# Changing a minibinder against a RelE/ParE family toxin

The target is a type II toxin-antitoxin system RelE/ParE family toxin from Flavobacteriales.

Target sequence: MDEVKIIWTNIAIAQRNKVFDYWNDRNKSTTYSKKINIAIYEKIDILKTNPLAGNCGDLKPFRILYLGNFSLVYRYSESVIYIIAFWDNRQNPSKLKKTLGL

Starting binder sequence: MSKLEELKKKVEKAIEEILEESDDPFVKLDAKQFLFQIKTEKAKAEQLVLYLKGLIKVDKIFGGKNVKKYEKELEKLKELAKEIEEEEAAKQ

In silico complex, binder last:
Amino acid sequence: MDEVKIIWTNIAIAQRNKVFDYWNDRNKSTTYSKKINIAIYEKIDILKTNPLAGNCGDLKPFRILYLGNFSLVYRYSESVIYIIAFWDNRQNPSKLKKTLGL
Amino acid sequence: MSKLEELKKKVEKAIEEILEESDDPFVKLDAKQFLFQIKTEKAKAEQLVLYLKGLIKVDKIFGGKNVKKYEKELEKLKELAKEIEEEEAAKQ
């Protein structure tokens, strides 16, 4: 079986970095950012074995996996998972659609 | 060798050093992932810097021992990336 490949977009990396910076500064500790990053990679492991696990809803062609207060937005095509966004769910949902060009 | 190829090789070298020295599996996962993307994509200067910046942040979060060394290297590579971007902008 061919392995599923993971590709992080620039937008998703920047969003993850900003989330880490925000919580590290606010908490004066890296503890929460560590938990966030662990959860991200746990979800990525799920996607490697079940690429269609995320909800589609009205976000086609994108799918979403929830991880607490955040979401991992991705697209699956030709055995590649593209991590499109790492989203703070406390933001207005229509802003996510606009960021995705929907 | 172009400035972009020089930047790519220096970013790859820094990521490889972090990968080899780290004992943390999440740092190693990020390092391997970003090396894969660098080798399989035609990355722009901004992308290359972002990969290394992202890895350094994770390395710092997980207690990396040489983070200040890599932060200094990142600043040098940001300057090279800026030169590349300015040259590209001047052609428009």
């Amino acid at each position: 079986m061919d392995e599923v490949k993971i590709i992080w977009t620039n937008i998703a990396i920047a969003q993850r970095n900003k989330v880490f910076d925000y919580w590290n500064d606010r908490n004066k500790s890296t503890t929460y950012s560590k938990k966030i990053n662990i959860a991200i990679y746990e979800k990525i492991d799920i996607l490697k074995t079940n690429p269609l696990a995320g909800n589609c809803g009205d976000l086609k062609p994108f799918r979403i996996l929830y991880l607490g207060n955040f979401s991992l937005v991705y697209r699956y095509s030709e055995s590649v998972i593209y991590i499109i966004a790492f989203w703070d769910n406390r933001q207005n949902p229509s802003k996510l659609k606009k960021t995705l060009g929907l | 060798m172009s400035k972009l190829e020089e930047l790519k090789k220096k970013v790859e070298k820094a990521i490889e050093e972090i990968l080899e020295e780290s004992d943390d599996p999440f740092v190693k996962l990020d390092a391997k992932q970003f090396l894969f993307q660098i080798k399989t994509e035609k990355a722009k200067a901004e992308q290359l810097v972002l990969y290394l910046k992202g890895l350094i942040k994770v390395d710092k979060i997980f207690g990396g021992k040489n983070v200040k060394k890599y932060e200094k290297e990142l600043e040098k590579l940001k300057e090279l990336a800026k030169e590349i971007e300015e040259e590209e902008a001047a052609k428009q």

Every structure and binding outcome here is a computational prediction, and none has been measured.

## Aspartate 30 to lysine

The first variant changes aspartate 30 to lysine, reversing a charge in the binder's second helix. The starting design, our baseline, has no reliable docked position, so Asp30 has no assignable partner. Predicted affinity falls. The variant is not placed reliably either, which leaves no contacts to explain the drop.

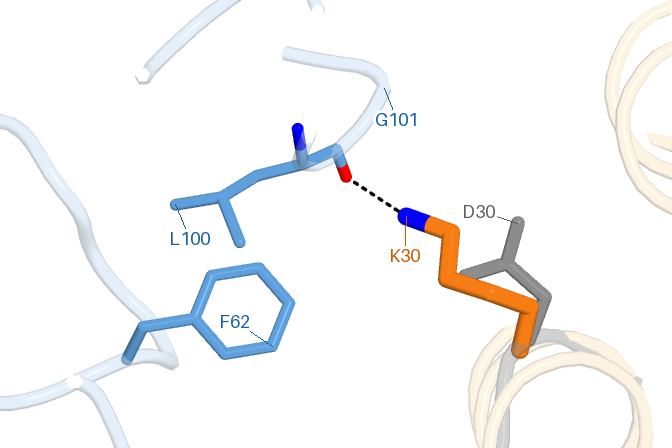
Aspartate 30 to lysine near target Phe62, Leu100 and Gly101, with the old binder overlaid on the new pose, the old side chain gray, the new one orange and target residues blue. The close-ups each come from a single predicted structure, whose polar contacts are dashed; some don't hold up in repeat predictions, and the text doesn't count them.

## Glutamine 33 to glutamate

One turn along, changing glutamine 33 to glutamate swaps a neutral amide, its partners unknown, for an acid of similar shape. The variant scores below the baseline. Its docking remains uncertain, so we cannot say what the new charge meets.

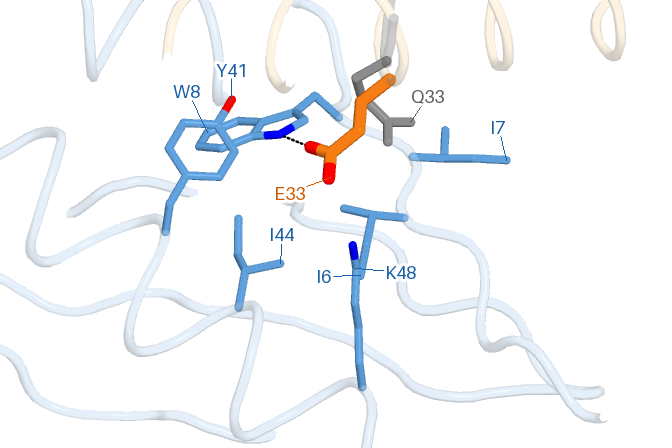
Glutamine 33 to glutamate, with target Ile6, Ile7, Trp8, Tyr41, Ile44 and Lys48.

## Phenylalanine 34 to alanine, glutamate 41 to aspartate and lysine 57 to arginine

This variant combines phenylalanine 34 to alanine in helix 2, glutamate 41 to aspartate in the following loop, and lysine 57 to arginine in helix 3. None of the old residues has dependable contacts. Predicted binding is weaker. Losing an aromatic ring is the largest chemical difference, but the pose is still unresolved and the effects cannot be separated.

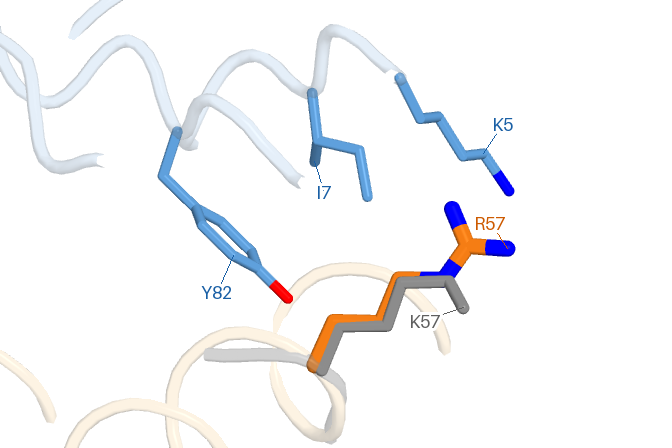
Lysine 57 to arginine near target Lys5, Ile7 and Tyr82, with the old binder overlaid on the new pose.

## Phenylalanine 34 to glutamine

On its own, phenylalanine 34 to glutamine replaces that ring, still without known partners, with a polar side chain. The change is predicted to destabilize the complex. Hydrophobic bulk may matter here, although there is no trustworthy pose to show why.

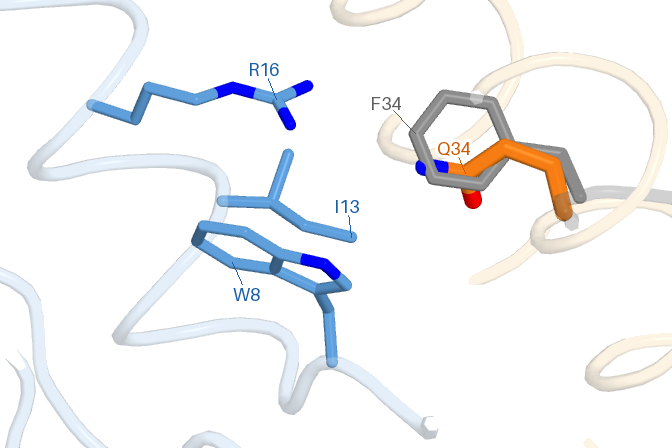
Phenylalanine 34 to glutamine, with target Trp8, Ile13 and Arg16.

## Glutamate 41 to lysine, valine 58 to lysine and isoleucine 61 to leucine

Here glutamate 41 to lysine in the loop accompanies valine 58 to lysine and isoleucine 61 to leucine in helix 3, all at sites with undefined contacts. Predicted affinity falls. The binder gains positive charge without settling into a clear position, and no single change can be blamed.

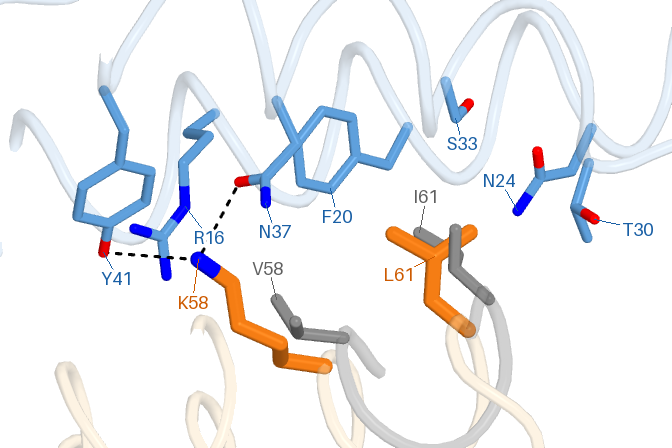
Isoleucine 61 to leucine and valine 58 to lysine, with target Arg16, Phe20, Asn24, Thr30, Ser33, Asn37 and Tyr41.

## Valine 58 to isoleucine, isoleucine 61 to glutamine and phenylalanine 62 to tyrosine

Valine 58 to isoleucine, isoleucine 61 to glutamine and phenylalanine 62 to tyrosine rework a hydrophobic patch on helix 3 whose partners are not established. This variant scores below the baseline. The patch becomes more polar, but the docking is too uncertain to supply a reason, and the starting design stays in place.

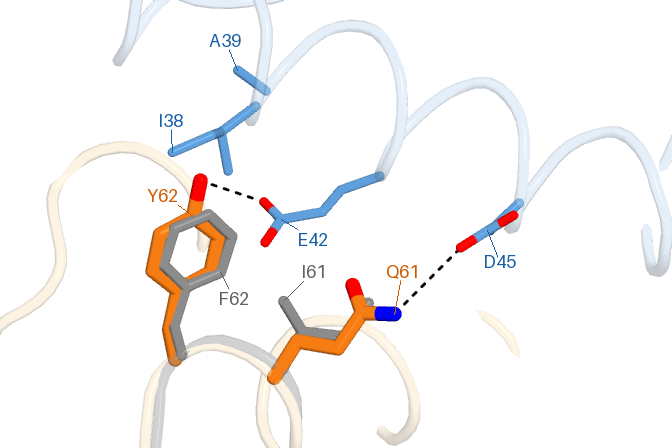
Isoleucine 61 to glutamine and phenylalanine 62 to tyrosine near target Ile38, Ala39, Glu42 and Asp45, with the old binder overlaid on the new pose.

## Aspartate 24 to asparagine, aspartate 30 to glutamate and phenylalanine 36 to tyrosine

Aspartate 24 to asparagine neutralizes a loop residue, while in helix 2 aspartate 30 to glutamate lengthens an acid and phenylalanine 36 to tyrosine adds a hydroxyl. None of the old residues has a defined partner. Predicted affinity rises sharply, and this variant becomes the baseline.

The binder now docks convincingly. Its Glu30 forms a salt bridge with target Arg16 and a hydrogen bond to target Tyr41. Its Tyr36 lies against Lys5 and Ile7 on a target strand, while Asn24 makes no consistent contact. Glutamate's extra reach is an attractive explanation, though this variant cannot apportion the credit.

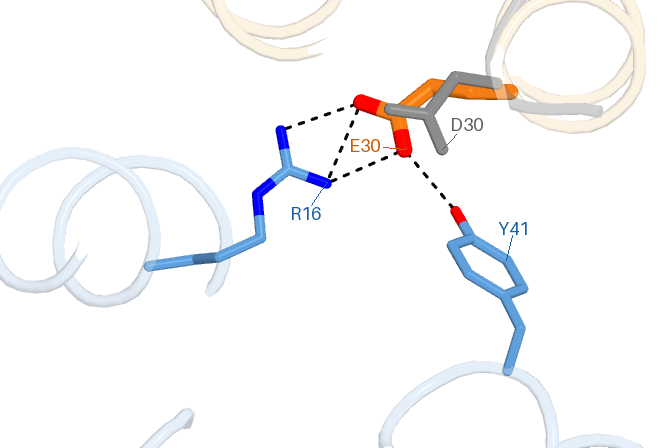
Aspartate 30 to glutamate, with target Arg16 and Tyr41.

## Phenylalanine 34 to valine

In the new baseline, the binder's Phe34 rests against target Trp8 and Ile13. Changing phenylalanine 34 to valine keeps the site hydrophobic but shrinks it. Predicted binding is much weaker, and the defined pose is lost. Valine probably cannot fill the space, and it suits helices less well. A need for a large hydrophobic group would also fit the earlier glutamine and alanine variants.

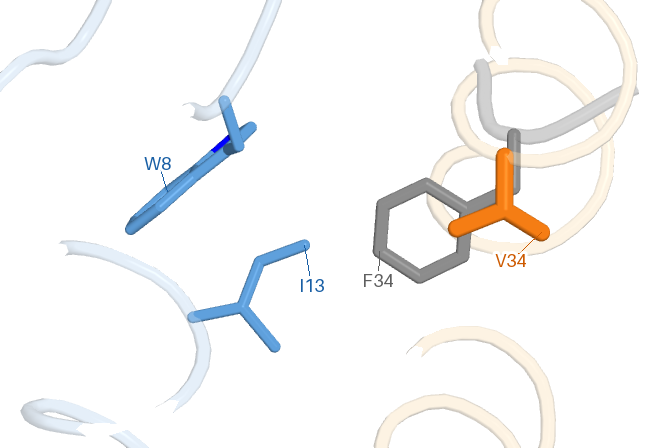
Phenylalanine 34 to valine, with target Trp8 and Ile13.

## Tyrosine 36 to phenylalanine

Changing tyrosine 36 to phenylalanine takes the hydroxyl off the ring that covers target Lys5 and Ile7. Predicted affinity is essentially unchanged, and the baseline keeps tyrosine. Phenylalanine touches the same residues, so the ring appears to do the work. The earlier large gain therefore probably came from the binder's Glu30, Asn24 or both.

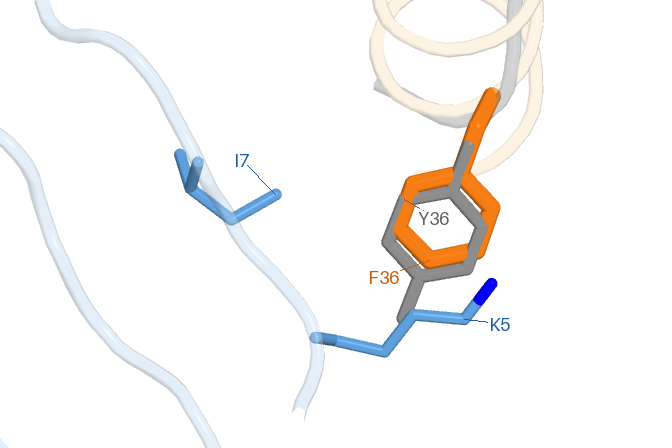
Tyrosine 36 to phenylalanine, with target Lys5 and Ile7.

## Glutamine 33 to arginine

The binder's Gln33 sits against target Ile6, and glutamine 33 to arginine puts a longer, positive side chain there. The change is predicted to destabilize the complex. Arginine touches target Ile6 and Trp8 but brings its charge close to target Lys48, and binder Phe62 loses contact with target Asn37. Repulsion may contribute, although glutamate also did worse in the starting design, suggesting that the site prefers the neutral amide.

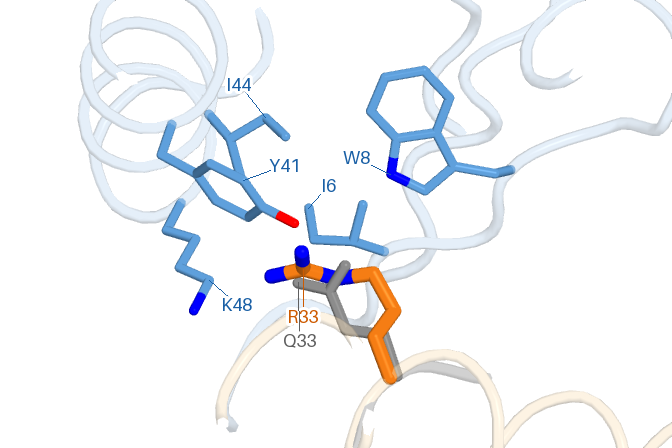
Glutamine 33 to arginine, with target Ile6, Trp8, Tyr41, Ile44 and Lys48.

## Tyrosine 36 to histidine

Tyrosine 36 to histidine offers target Lys5 and Ile7 a smaller, more polar ring. The variant scores below the baseline. Histidine only grazes Lys5 and no longer reaches Ile7. Helix 3 contacts shift too: binder Ile61 trades target Lys34 for Asn37, binder Phe62 gains target Ile38, and binder Lys57 loses its packing against target Asp21. Since tyrosine and phenylalanine perform alike, a broad hydrophobic ring seems to be what counts.

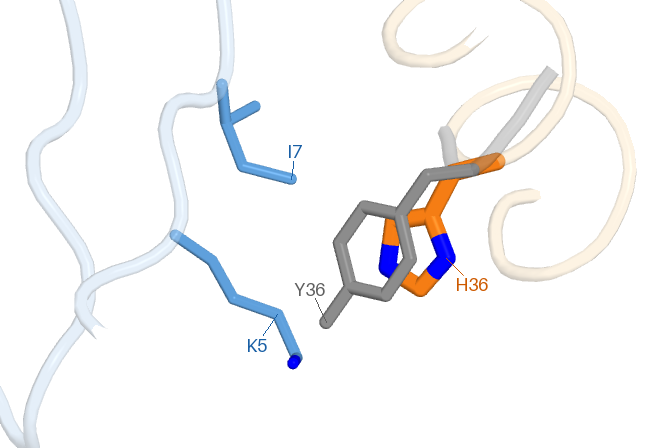
Tyrosine 36 to histidine, with target Lys5 and Ile7.

## Lysine 57 to threonine

From helix 3, the binder's Lys57 runs along target Asn17, Phe20 and Asp21, forming a salt bridge with the aspartate. With lysine 57 to threonine, predicted affinity falls. The short side chain keeps only the Phe20 contact, so the likely cost is the loss of both reach and charge pairing.

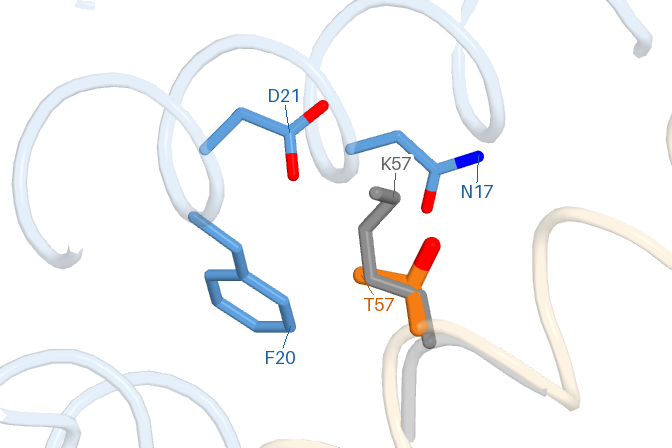
Lysine 57 to threonine, with target Asn17, Phe20 and Asp21.

## Leucine 80 to phenylalanine

Leucine 80 to phenylalanine enlarges a residue in the binder's fourth helix that has no regular contact with the target. Predicted binding is stronger, and the change joins the baseline. Phe80 makes no steady target contact either, so the interface does not explain the gain. Better packing within the binder is possible, but that is conjecture.

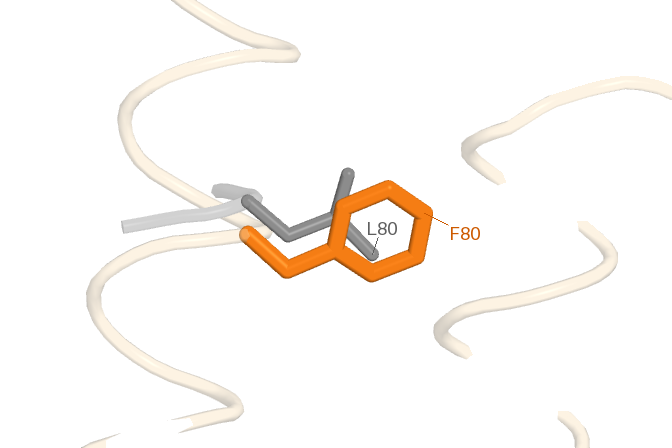
Leucine 80 to phenylalanine, with no target residue close enough to be drawn.

## Glutamate 30 to tyrosine

Glutamate 30 to tyrosine puts a neutral aromatic in place of the acid that pairs with target Arg16 and hydrogen bonds to target Tyr41. Predicted affinity falls. Tyrosine touches target Trp8, Arg16, Asn37 and Tyr41 and hydrogen bonds to Arg16 and Asn37, but the salt bridge is gone, as is the contact between binder Phe62 and target Asn37. Wider contact apparently cannot replace a well-placed negative charge, a reading that also fits the earlier lysine result.

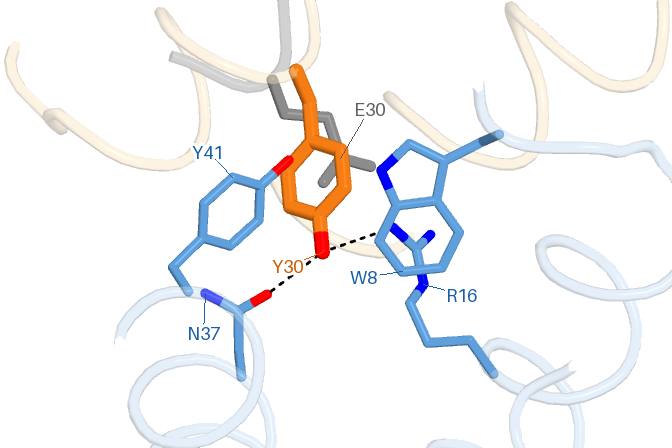
Glutamate 30 to tyrosine, with target Trp8, Arg16, Asn37 and Tyr41.

## Glutamine 33 to alanine

In the current baseline, the binder's Gln33 both leans on target Ile6 and hydrogen bonds to its backbone. Glutamine 33 to alanine trims it to a methyl group, and the variant scores far below the baseline. Alanine merely brushes target Ile6 and Trp8, and the backbone hydrogen bond between binder Ile61 and target Thr30 also disappears. Taken with the glutamate and arginine results, this suggests that an uncharged amide of the right length helps fix the binder against the strand.

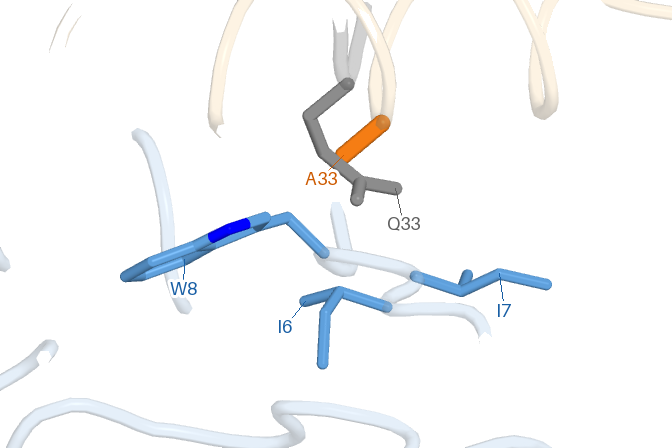
Glutamine 33 to alanine, with target Ile6, Ile7 and Trp8.

## Glutamate 41 to asparagine, leucine 50 to glutamine and isoleucine 61 to tryptophan

This variant combines glutamate 41 to asparagine, leucine 50 to glutamine and isoleucine 61 to tryptophan. Binder Glu41 only skims target Ile7, whereas Leu50 contacts target Asn10 and Ile13. Binder Ile61 nestles against target Phe20, Thr30 and Ser33, with a backbone hydrogen bond to Thr30.

The combination is predicted to destabilize the complex greatly, and no reliable pose remains. Added polarity at 50 or crowding at 61 could be responsible, but neither is tested alone.

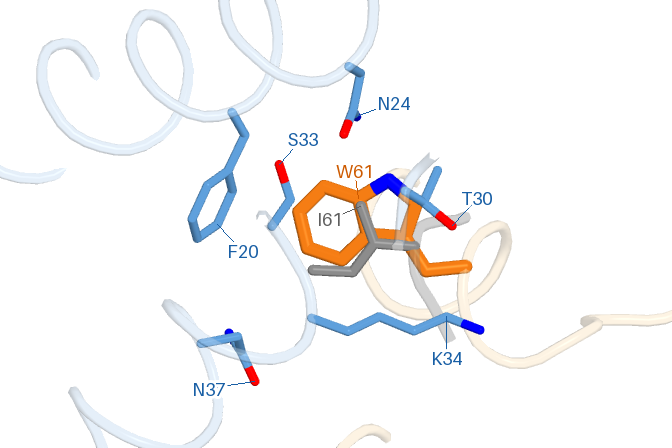
Isoleucine 61 to tryptophan, with target Phe20, Asn24, Thr30, Ser33, Lys34 and Asn37.

## Glycine 54 to tryptophan

The binder's Gly54, in helix 3, makes a backbone hydrogen bond to target Arg16. Glycine 54 to tryptophan replaces the smallest residue with the largest. Predicted affinity falls steeply, and the docking becomes uncertain. The helix probably approaches the target too closely here to leave room for an indole ring.

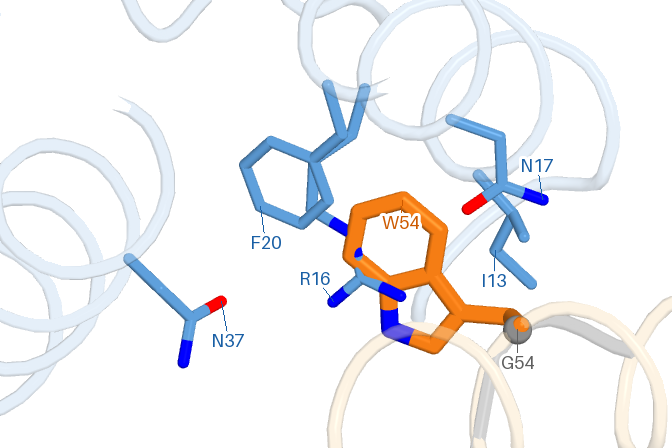
Glycine 54 to tryptophan, overlaid on the earlier design's pose, with target Ile13, Arg16, Asn17, Phe20 and Asn37.

## Glutamine 37 to arginine

One turn beyond Gln33, the binder's Gln37 lies against target Ile7 and Trp8 and hydrogen bonds to the Trp8 backbone. After the change of glutamine 37 to arginine, predicted binding is far weaker and the binder has no well-defined position. An amide can both donate and accept hydrogen bonds along a strand edge, whereas the longer arginine side chain only donates and probably cannot reproduce that fit.

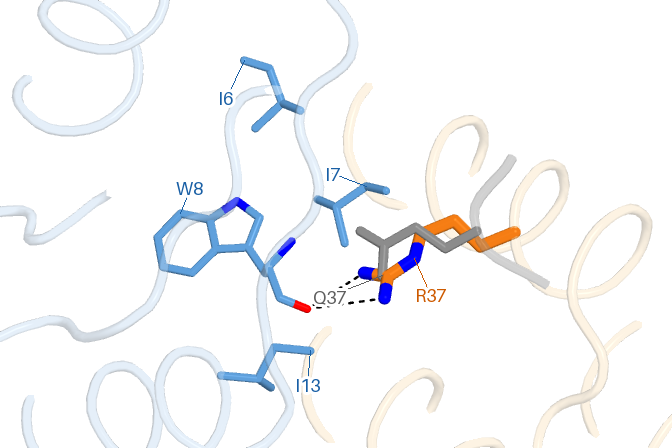
Glutamine 37 to arginine, with target Ile6, Ile7, Trp8 and Ile13.

## Leucine 29 to arginine

The binder's Leu29, in helix 2, rests on target Tyr41. Leucine 29 to arginine lengthens the side chain and adds a positive charge. Predicted affinity rises substantially, and this variant becomes the baseline. Arginine keeps the Tyr41 contact and adds a salt bridge to target Asp45. Like arginine at 33, it comes near target Lys48, but here an acidic partner appears to outweigh the repulsion.

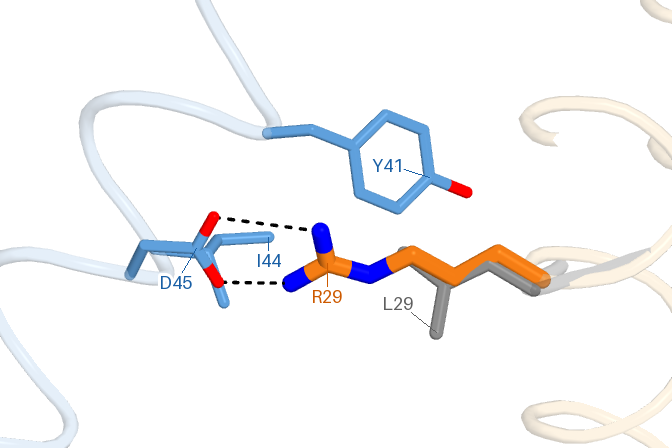
Leucine 29 to arginine, with target Tyr41, Ile44 and Asp45.

## The resulting design and what the target asks for

That last variant is the best overall, with a confidently modelled interface and predicted binding far stronger than at the start. It carries aspartate 24 to asparagine, leucine 29 to arginine, aspartate 30 to glutamate, phenylalanine 36 to tyrosine and leucine 80 to phenylalanine.

Final binder sequence: MSKLEELKKKVEKAIEEILEESDNPFVKREAKQFLYQIKTEKAKAEQLVLYLKGLIKVDKIFGGKNVKKYEKELEKLKEFAKEIEEEEAAKQ

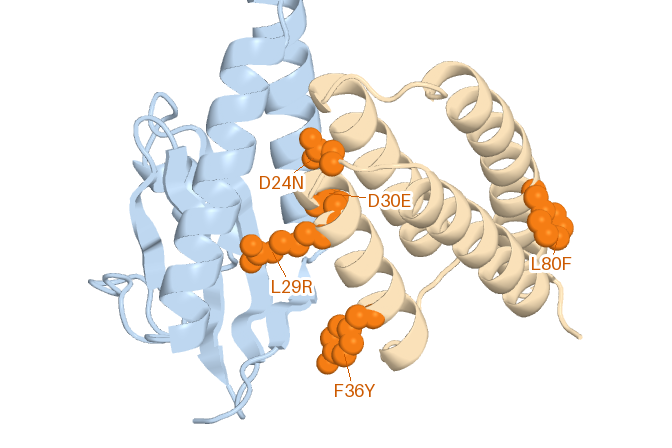
The whole final complex, with the target pale blue, the binder pale orange and side chains that differ from the start shown as orange spheres.

The predictions favor a binder that presents helices 2 and 3 to the target's N-terminal strand and neighbouring helices. Along the strand, they favor glutamines at binder positions 33 and 37, bonding to the backbones of target Ile6 and Trp8. They also favor a six-membered aromatic ring at 36 over target Lys5 and Ile7, and phenylalanine at 34 against target Ile13.

On the target's helices, the preferred charges each reach a partner: binder Arg29 to target Asp45, binder Glu30 to target Arg16, and binder Lys57 to target Asp21. The binder's Gly54 allows a close approach, and its Phe26, Leu50, Tyr51, Ile61 and Phe62 supply further packing, though their individual contributions are untested. Binder Phe80 is favored for reasons the contacts do not reveal.

The predictions argue against shortening or charging the strand-binding glutamines, shrinking the rings at 34 and 36, putting bulk at 54, or giving up a salt bridge, even for a side chain that touches more of the target.